# Editing a minibinder against a HAD family phosphatase

The target is a HAD family phosphatase from a Verrucomicrobiales bacterium.

Target sequence: MIRVVAFDIGKVLLDFDYGILTRRMAPRTRLNEAALNQLLNQSPLLAEYESGRLDNEAFFAVVQEETDFAGELPEFASLFEDIFTPIDKTIALHARIEAAGIATWTFSNTNAMAVAHISRTYDFWPRFTGHLLSHEAGALKPAPEIYQALEDATGQEGAEIAYLDDRPENIAAARQRHWHAIQFDTPEQAQSDLIPLLSL

Starting binder: REKLSKADKEFKIRLFIIFLRQYMRRHGLDFDHFHHFFFHHPDSDDTFSYYRNFLFRHFSSEEIAELFRRFRI

This is the structural model for those sequences.
């Protein structure tokens, strides 16, 4: 019996586009959009930030040193965080599950700037039972430690957990723990796969 | 096979140098005594130990000293 439904944030509840960030950053830096994307999205920098090893000031210090970004942390943060678009149908699916009295958790590789923005911007955030976030847990999906942290925080394990994530490696790791992991493609597909497990 | 390319490994060293400068500043640590602090800091699960252990896995003490000179520590 499913006791908890865990949701990835990115590409499940919120779409996002780092192109928005790099396009807006490029005029303030010595780098073009491709080089910014390499630094911010394709190097170890983001992983170090999202694991919690770098706080906001340390992350920004790296960005500023590497790019000569013209501005301070608040200006950078406003650009960095404003890249999301809600996926309304998944947000509605979450609301339906929450209304049924089933515990819901975010389970996400994310960072403090994004979470501060998301939590003040989107009404779905406080409707979750809890949040298991990589920068607070000190580990990233698909590392076993963060899955164990979710099990510990919820008091649930194995077949008691249903999980939506778009990344196949994150799903594979969840299946090794015997979670009901559903690889997200569309909100309709995810609902079709998930709702029968919940007897809704 | 390791998940880090040579370029990614070099970049991770630069991240550590930036973190280390901030760490020393926040904790009031003397740059003149940094070498002693780095090699004698107690091992733990904190971020400083994580990066120090990364360096020890990939470099000798002599190589680490040269990195610190290169990055002006």
């Amino acid at each position: 019996m499913i006791r908890v439904v865990a949701f990835d944030i990115g590409k499940v509840l919120l779409d996002f586009d780092y192109g928005i960030l790099t396009r807006r950053m490029a005029p303030r830096t010595r780098l073009n959009e491709a080089a910014l994307n390499q630094l911010l999205n394709q190097s170890p920098l983001l992983a170090e930030y999202e694991s919690g090893r770098l706080d906001n000031e340390a992350f920004f210090a790296v960005v500023q040193e590497e790019t000569d970004f013209a501005g301070e942390l608040p200006e950078f943060a406003s650009l960095f965080e404003d890249i999301f678009t809600p996926i309304d149908k998944t947000i509605a699916l979450h609301a339906r599950i929450e209304a049924a009295g089933i515990a819901t958790w975010t389970f996400s590789n994310t960072n403090a700037m994004a979470v501060a923005h998301i939590s003040r911007t989107y009404d779905f955030w406080p409707r979750f039972t809890g949040h298991l976030l990589s920068h607070e847990a000190g580990a990233l999906k698909p590392a076993p430690e963060i899955y164990q942290a979710l099990e510990d925080a919820t008091g649930q394990e194995g077949a008691e957990i249903a999980y939506l994530d778009d990344r196949p490696e994150n799903i594979a790791a969840a299946r090794q723990r015997h979670w009901h992991a559903i690889q997200f493609d569309t909100p309709e597909q995810a609902q079709s796969d998930l709702i029968p497990l919940l007897s809704l | 096979r390791e998940k880090l390319s040579k370029a990614d490994k070099e970049f991770k060293i630069r991240l550590f140098i930036i973190f280390l400068r901030q760490y020393m500043r926040r904790h009031g640590l003397d740059f003149d005594h940094f070498h002693h602090f780095f090699f004698h800091h107690p091992d733990s699960d904190d971020t400083f130990s994580y990066y120090r252990n990364f360096l020890f896995r990939h470099f000798s003490s002599e190589e680490i000293a040269e990195l610190f000179r290169r990055f002006r520590i």

All structures and binding outcomes here are computed predictions, and none has been measured.

## Step 1

Binder I18, in helix 1, rests on target A61, V62 and E65, while binder T47, in helix 3, meets target R53. Which way does predicted binding move with I18K and T47Y?

Downward, so the starting design remains the incumbent. The variant has no reliable modelled placement. A charged lysine may suit the A61/V62 patch poorly, but either edit could be responsible.

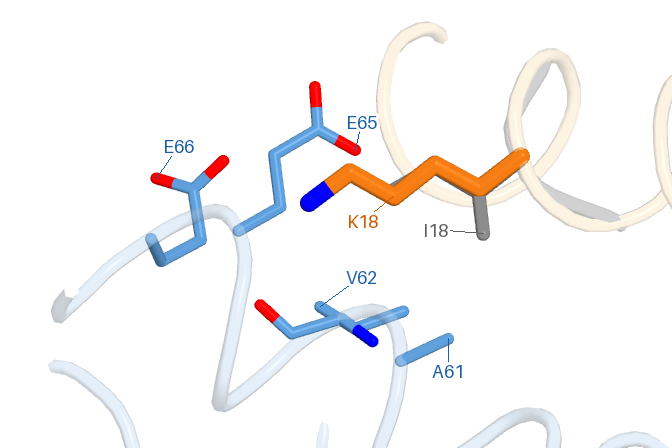
I18K is overlaid on the starting pose near target A61, V62, E65 and E66, with the old side chain gray, the new orange and target residues blue. Only one of the repeated predictions is pictured each time, with dashes for its possible hydrogen bonds; some don't hold up in repeat predictions, and the text doesn't count them.

## Step 2

Binder F11, in helix 1, lies against target L39, S43, P44 and L45. Would F11L be expected to bind better or worse than the incumbent?

Worse, and the edit is dropped. Its docking becomes uncertain, perhaps because leucine covers less of this largely nonpolar patch than the rest of this design needs.

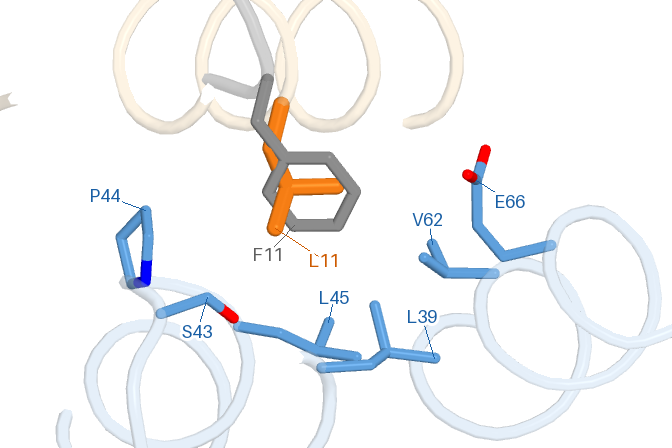
F11L is shown with target L39, S43, P44 and L45.

## Step 3

In helix 1, binder K12 forms a salt bridge with target E48, and binder F19 only grazes target L54. Should a design with K12L and F19Y get priority?

Yes. Predicted binding rises sharply, making it the incumbent. L12 lies against target P44 and E48, and Y19 against L54 and A58. Binder L15 also reaches target L54, and binder Y51 reaches R53. Broader packing seems to outweigh the lost charge pair, though neither edit can be credited alone.

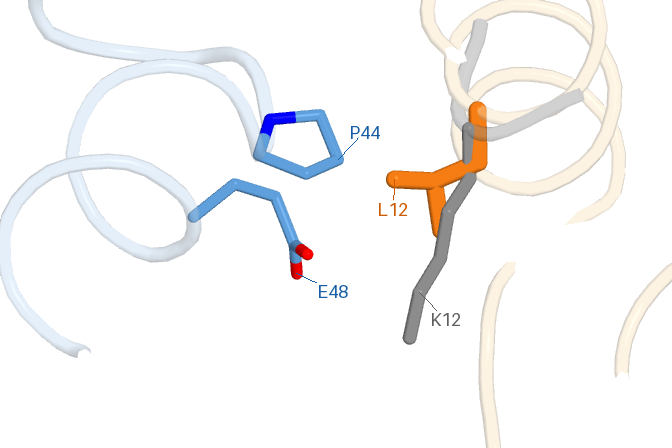
K12L is shown beside target P44 and E48.

## Step 4

Binder L12 covers target P44 and E48, and binder L15, a turn along, touches L45, E48, L54 and V62. How do L12A and L15I alter the modelled interaction?

They greatly diminish it and are discarded. A12 makes no lasting contact, I15 keeps all but E48, and binder Y19 loses target L54. Alanine is probably too short to stand in for leucine, although the effects are not separated.

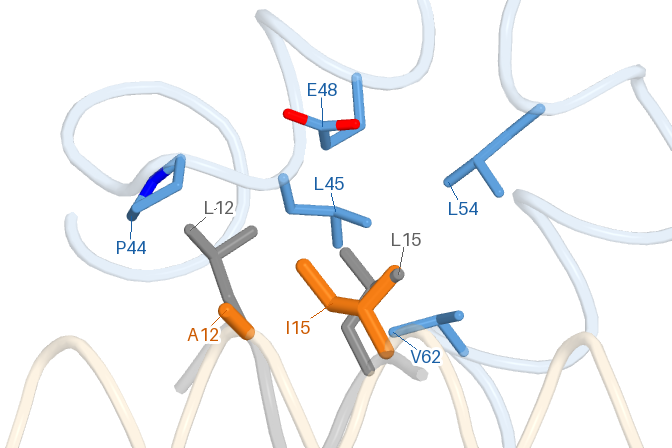
L15I and L12A are shown with target P44, L45, E48, L54 and V62.

## Step 5

Binder F11 now touches target E66 as well as its original patch, L15 sits as before, and binder F31, in helix 2, has no stable target contact. Is it fair to claim that F11L, L15I and F31P make a better predicted binder?

It is, and all three join the incumbent. L11 keeps target L39 and E66, I15 keeps L45, L54 and V62, and P31 stays off the target. Binder Y19 loses target A58. These reduced contacts do not explain the gain. Both F11L and L15I appeared in earlier losing variants, so their value probably depends on the surrounding sequence.

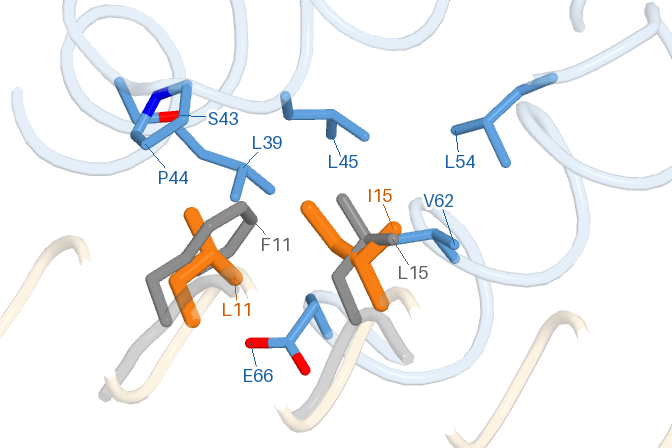
F11L and L15I are shown with target L39, L45, L54, V62 and E66.

## Step 6

Binder L11 and I15 hold those contacts, while binder Y51, in helix 3, hydrogen-bonds to target E48 and leans on R53 and L54. Where do L11I, I15F and Y51V take predicted binding?

Far downward, so the incumbent stays. No dependable bound arrangement emerges. Valine cannot supply tyrosine's hydrogen bond, and phenylalanine may crowd position 15, but the cause is not isolated.

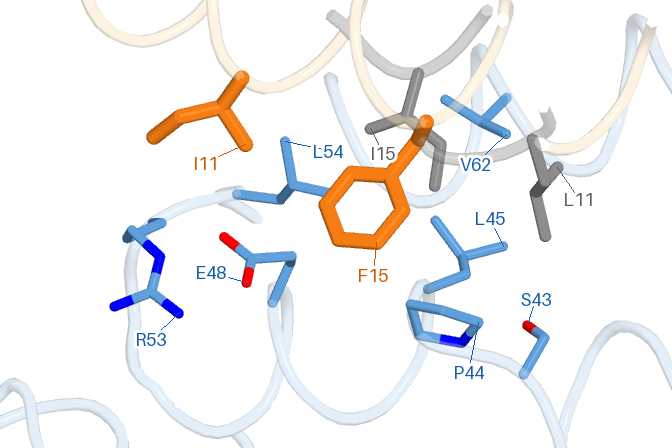
I15F and L11I are shown with target P44, L45, E48, L54 and V62.

## Step 7

Binder Q22, in helix 1, touches target A58 and hydrogen-bonds to its backbone, and binder Y51 links target E48, R53 and L54. Is the Q22H and Y51Q variant predicted to bind better or worse?

Much worse, and it is set aside. H22 contacts target E57 and A58 without the hydrogen bond. Q51 gives up E48 and L54, instead lying against R53 and bonding to its backbone, while binder F54 also meets R53. Losing tyrosine's ring and reach is a plausible cause, though H22 may contribute.

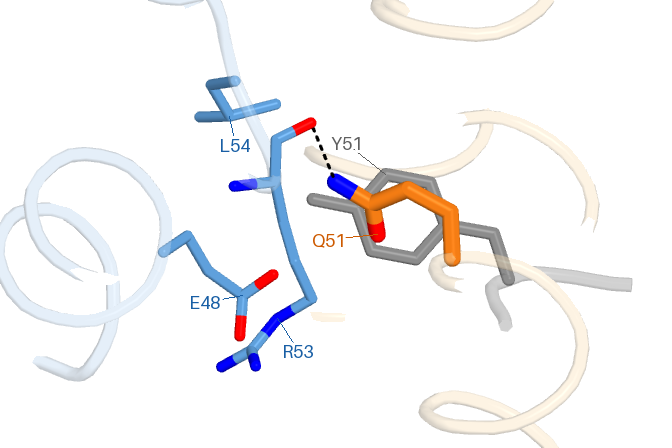
Y51Q is shown with target E48, R53 and L54.

## Step 8

Binder Y19 rests on target L54, which binder Y51 also touches while bonding to E48. Do Y19F and Y51E deserve priority?

No. Predicted binding falls steeply, and neither is kept. F19 has no persistent contact, and E51 still touches target R53 but puts its negative charge near E48. Replacing a hydrogen bond with repulsion likely hurts, and losing the L54 contacts may too.

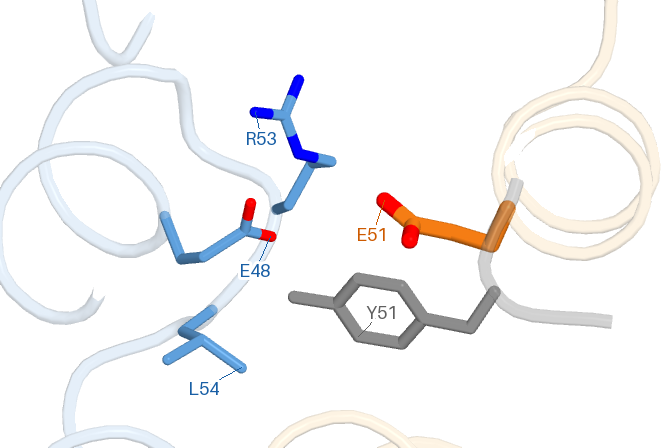
Y51E is shown with target E48, R53 and L54.

## Step 9

Along helix 1, binder D8 touches target P44, binder L11 meets L39 and E66, and binder F16 just brushes E48. What do D8S, L11A and F16V do to the predicted interaction?

They weaken it severely and are rejected. The model cannot place this variant with confidence. Every edit shrinks a side chain, which may leave too little surface to seat the helix.

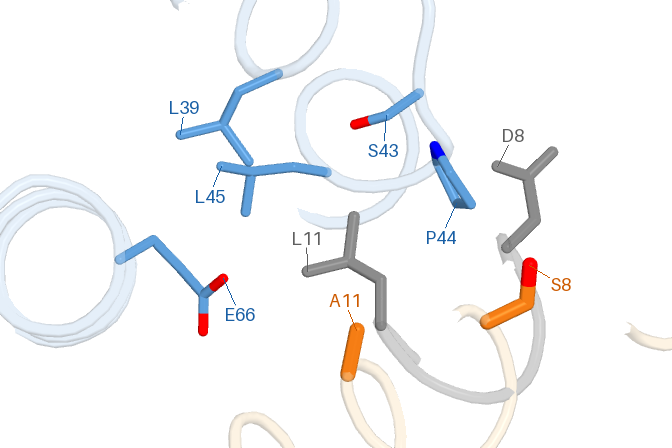
L11A and D8S are overlaid on the incumbent's pose near target L39, S43, P44, L45 and E66.

## Step 10

Binder D8 sits against target P44. Would you agree that D8Y improves predicted binding?

No, it comes out far worse, and D8 stays. Y8 still touches P44, and binder Y51 gains packing against target E48, so the contacts do not account for the drop. This position may favor a small or acidic side chain.

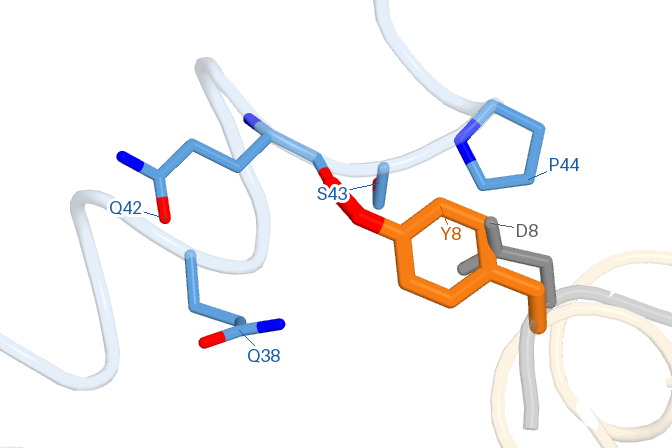
D8Y is shown with target Q38, Q42, S43 and P44.

## Step 11

Binder Q22 still hydrogen-bonds to the backbone of target A58. In which direction does Q22V move predicted binding?

Upward, and this becomes the incumbent. V22 leaves A58 and nestles against target E57. The hydrogen bond is apparently dispensable, and a compact nonpolar side chain may fit more easily here than flexible glutamine.

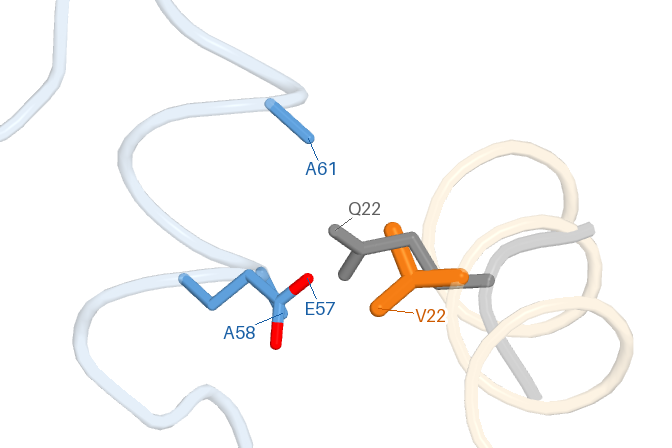
Q22V is shown with target E57, A58 and A61.

## Step 12

Binder H33, in helix 2, has no lasting target contact. Should H33E be expected to bind better or worse?

Neither. It is about the same, so H33 stays. E33 is also off the interface, which probably explains why the added charge matters little.

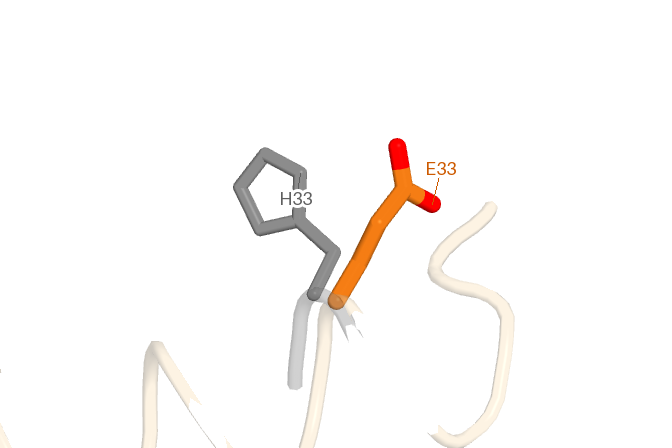
H33E is shown with no target residue close enough to draw.

## Step 13

Binder L11 meets target L39 and E66, binder L12 covers P44 and E48, and binder Y51 bonds to E48. Is the combination of L11E, L12A and Y51E worth prioritizing?

No. Predicted binding drops heavily, and the incumbent stands. The variant finds no trustworthy pose. The edits remove nonpolar surface and introduce acids at positions that faced target E66 and E48, so lost packing and repulsion may both contribute.

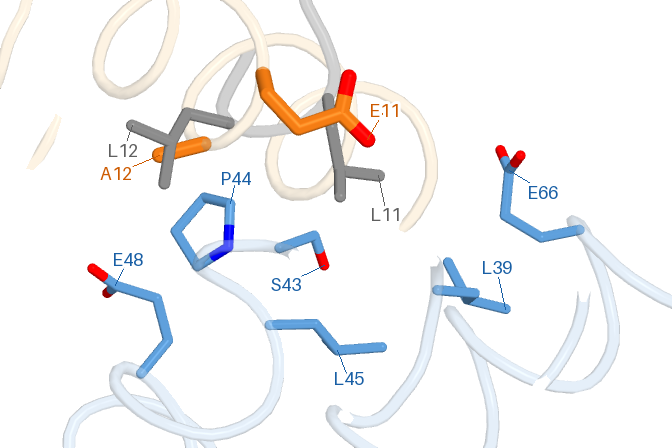
L11E and L12A are shown with target L39, P44, L45, E48 and E66.

## Step 14

Binder A7, early in helix 1, makes no regular contact with the target. How does A7P affect the modelled interaction?

It leaves it essentially unaltered and is not adopted. P7 does not engage the target either. Proline often disrupts helices, but may be tolerated this near the start of one.

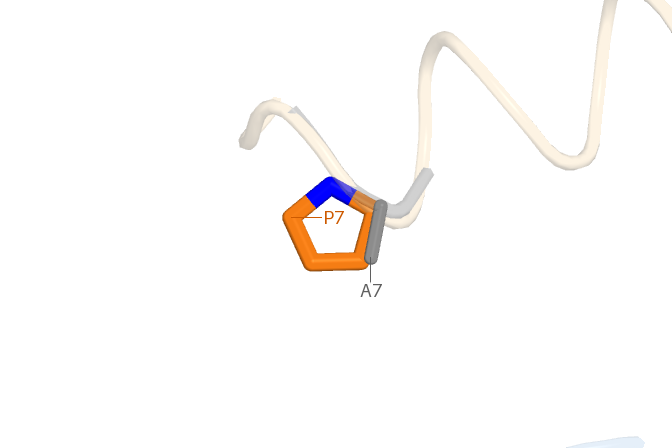
A7P is shown with no target residue in drawing range.

## Step 15

Binder I17, in helix 1, and binder F68 and F71, in helix 4, all lack stable target contacts. Does the claim that I17V, F68L and F71L improve predicted binding hold?

No, the variant fares far worse and is dropped. The new residues also stay off the target, yet binder L11 loses target E66, binder V22 loses E57, and binder R21 loses its salt bridge to E65. The smaller side chains may loosen the binder's own core and shift helix 1.

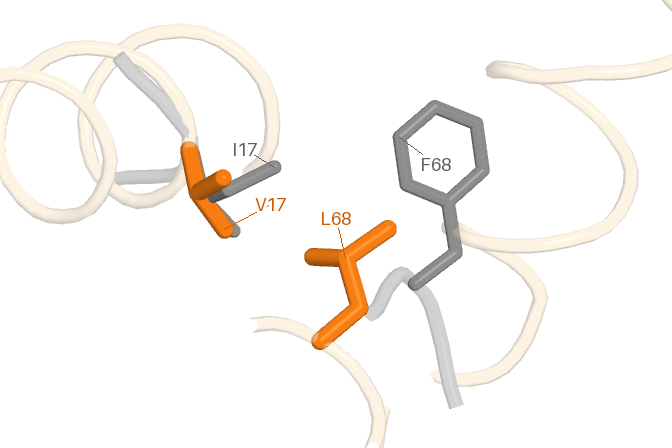
I17V and F68L are shown with no target residue nearby.

## What does this target want from a binder?

The best design comes from step 11 and carries F11L, K12L, L15I, F19Y, Q22V and F31P. It is predicted to bind far better than the start, with a confidently modelled interface.

Final binder: REKLSKADKELLIRIFIIYLRVYMRRHGLDPDHFHHFFFHHPDSDDTFSYYRNFLFRHFSSEEIAELFRRFRI

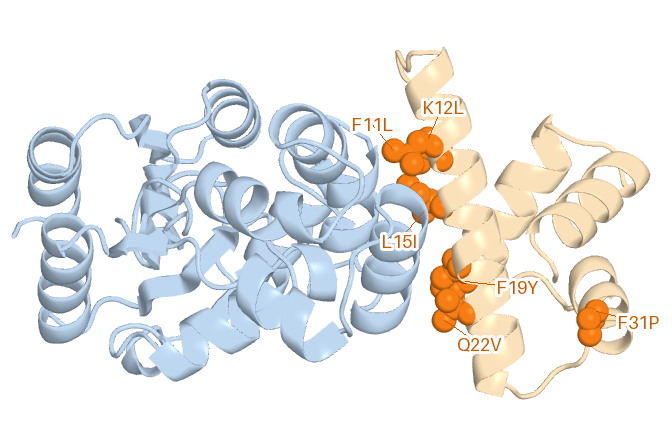
The final complex has the target in pale blue, the binder in pale orange and the changed side chains as orange spheres.

The predictions favor a nonpolar stripe along binder helix 1. L11 meets target L39, L12 covers P44 and E48, I15 sits on L45, L54 and V62, and I18 lies on A61 and V62. Binder Y19 adds a ring against target L54, and compact V22 meets E57.

Binder arginines pair with nearby target acids: R14 with E66, R21 with E65, and R26 with D55 and E57, though none was edited. In binder helix 3, T47 and Y50 rest on target R53, while Y51 bonds to E48 and touches R53 and L54. Every variant replacing Y51 fares far worse in prediction, always alongside other edits.

The predictions disfavor tyrosine at binder position 8. On the evidence of combined edits, they also argue against alanine at 11 or 12, acids at 11 or 51, lysine at 18, and trimming the hydrophobic residues that may support the binder's fold.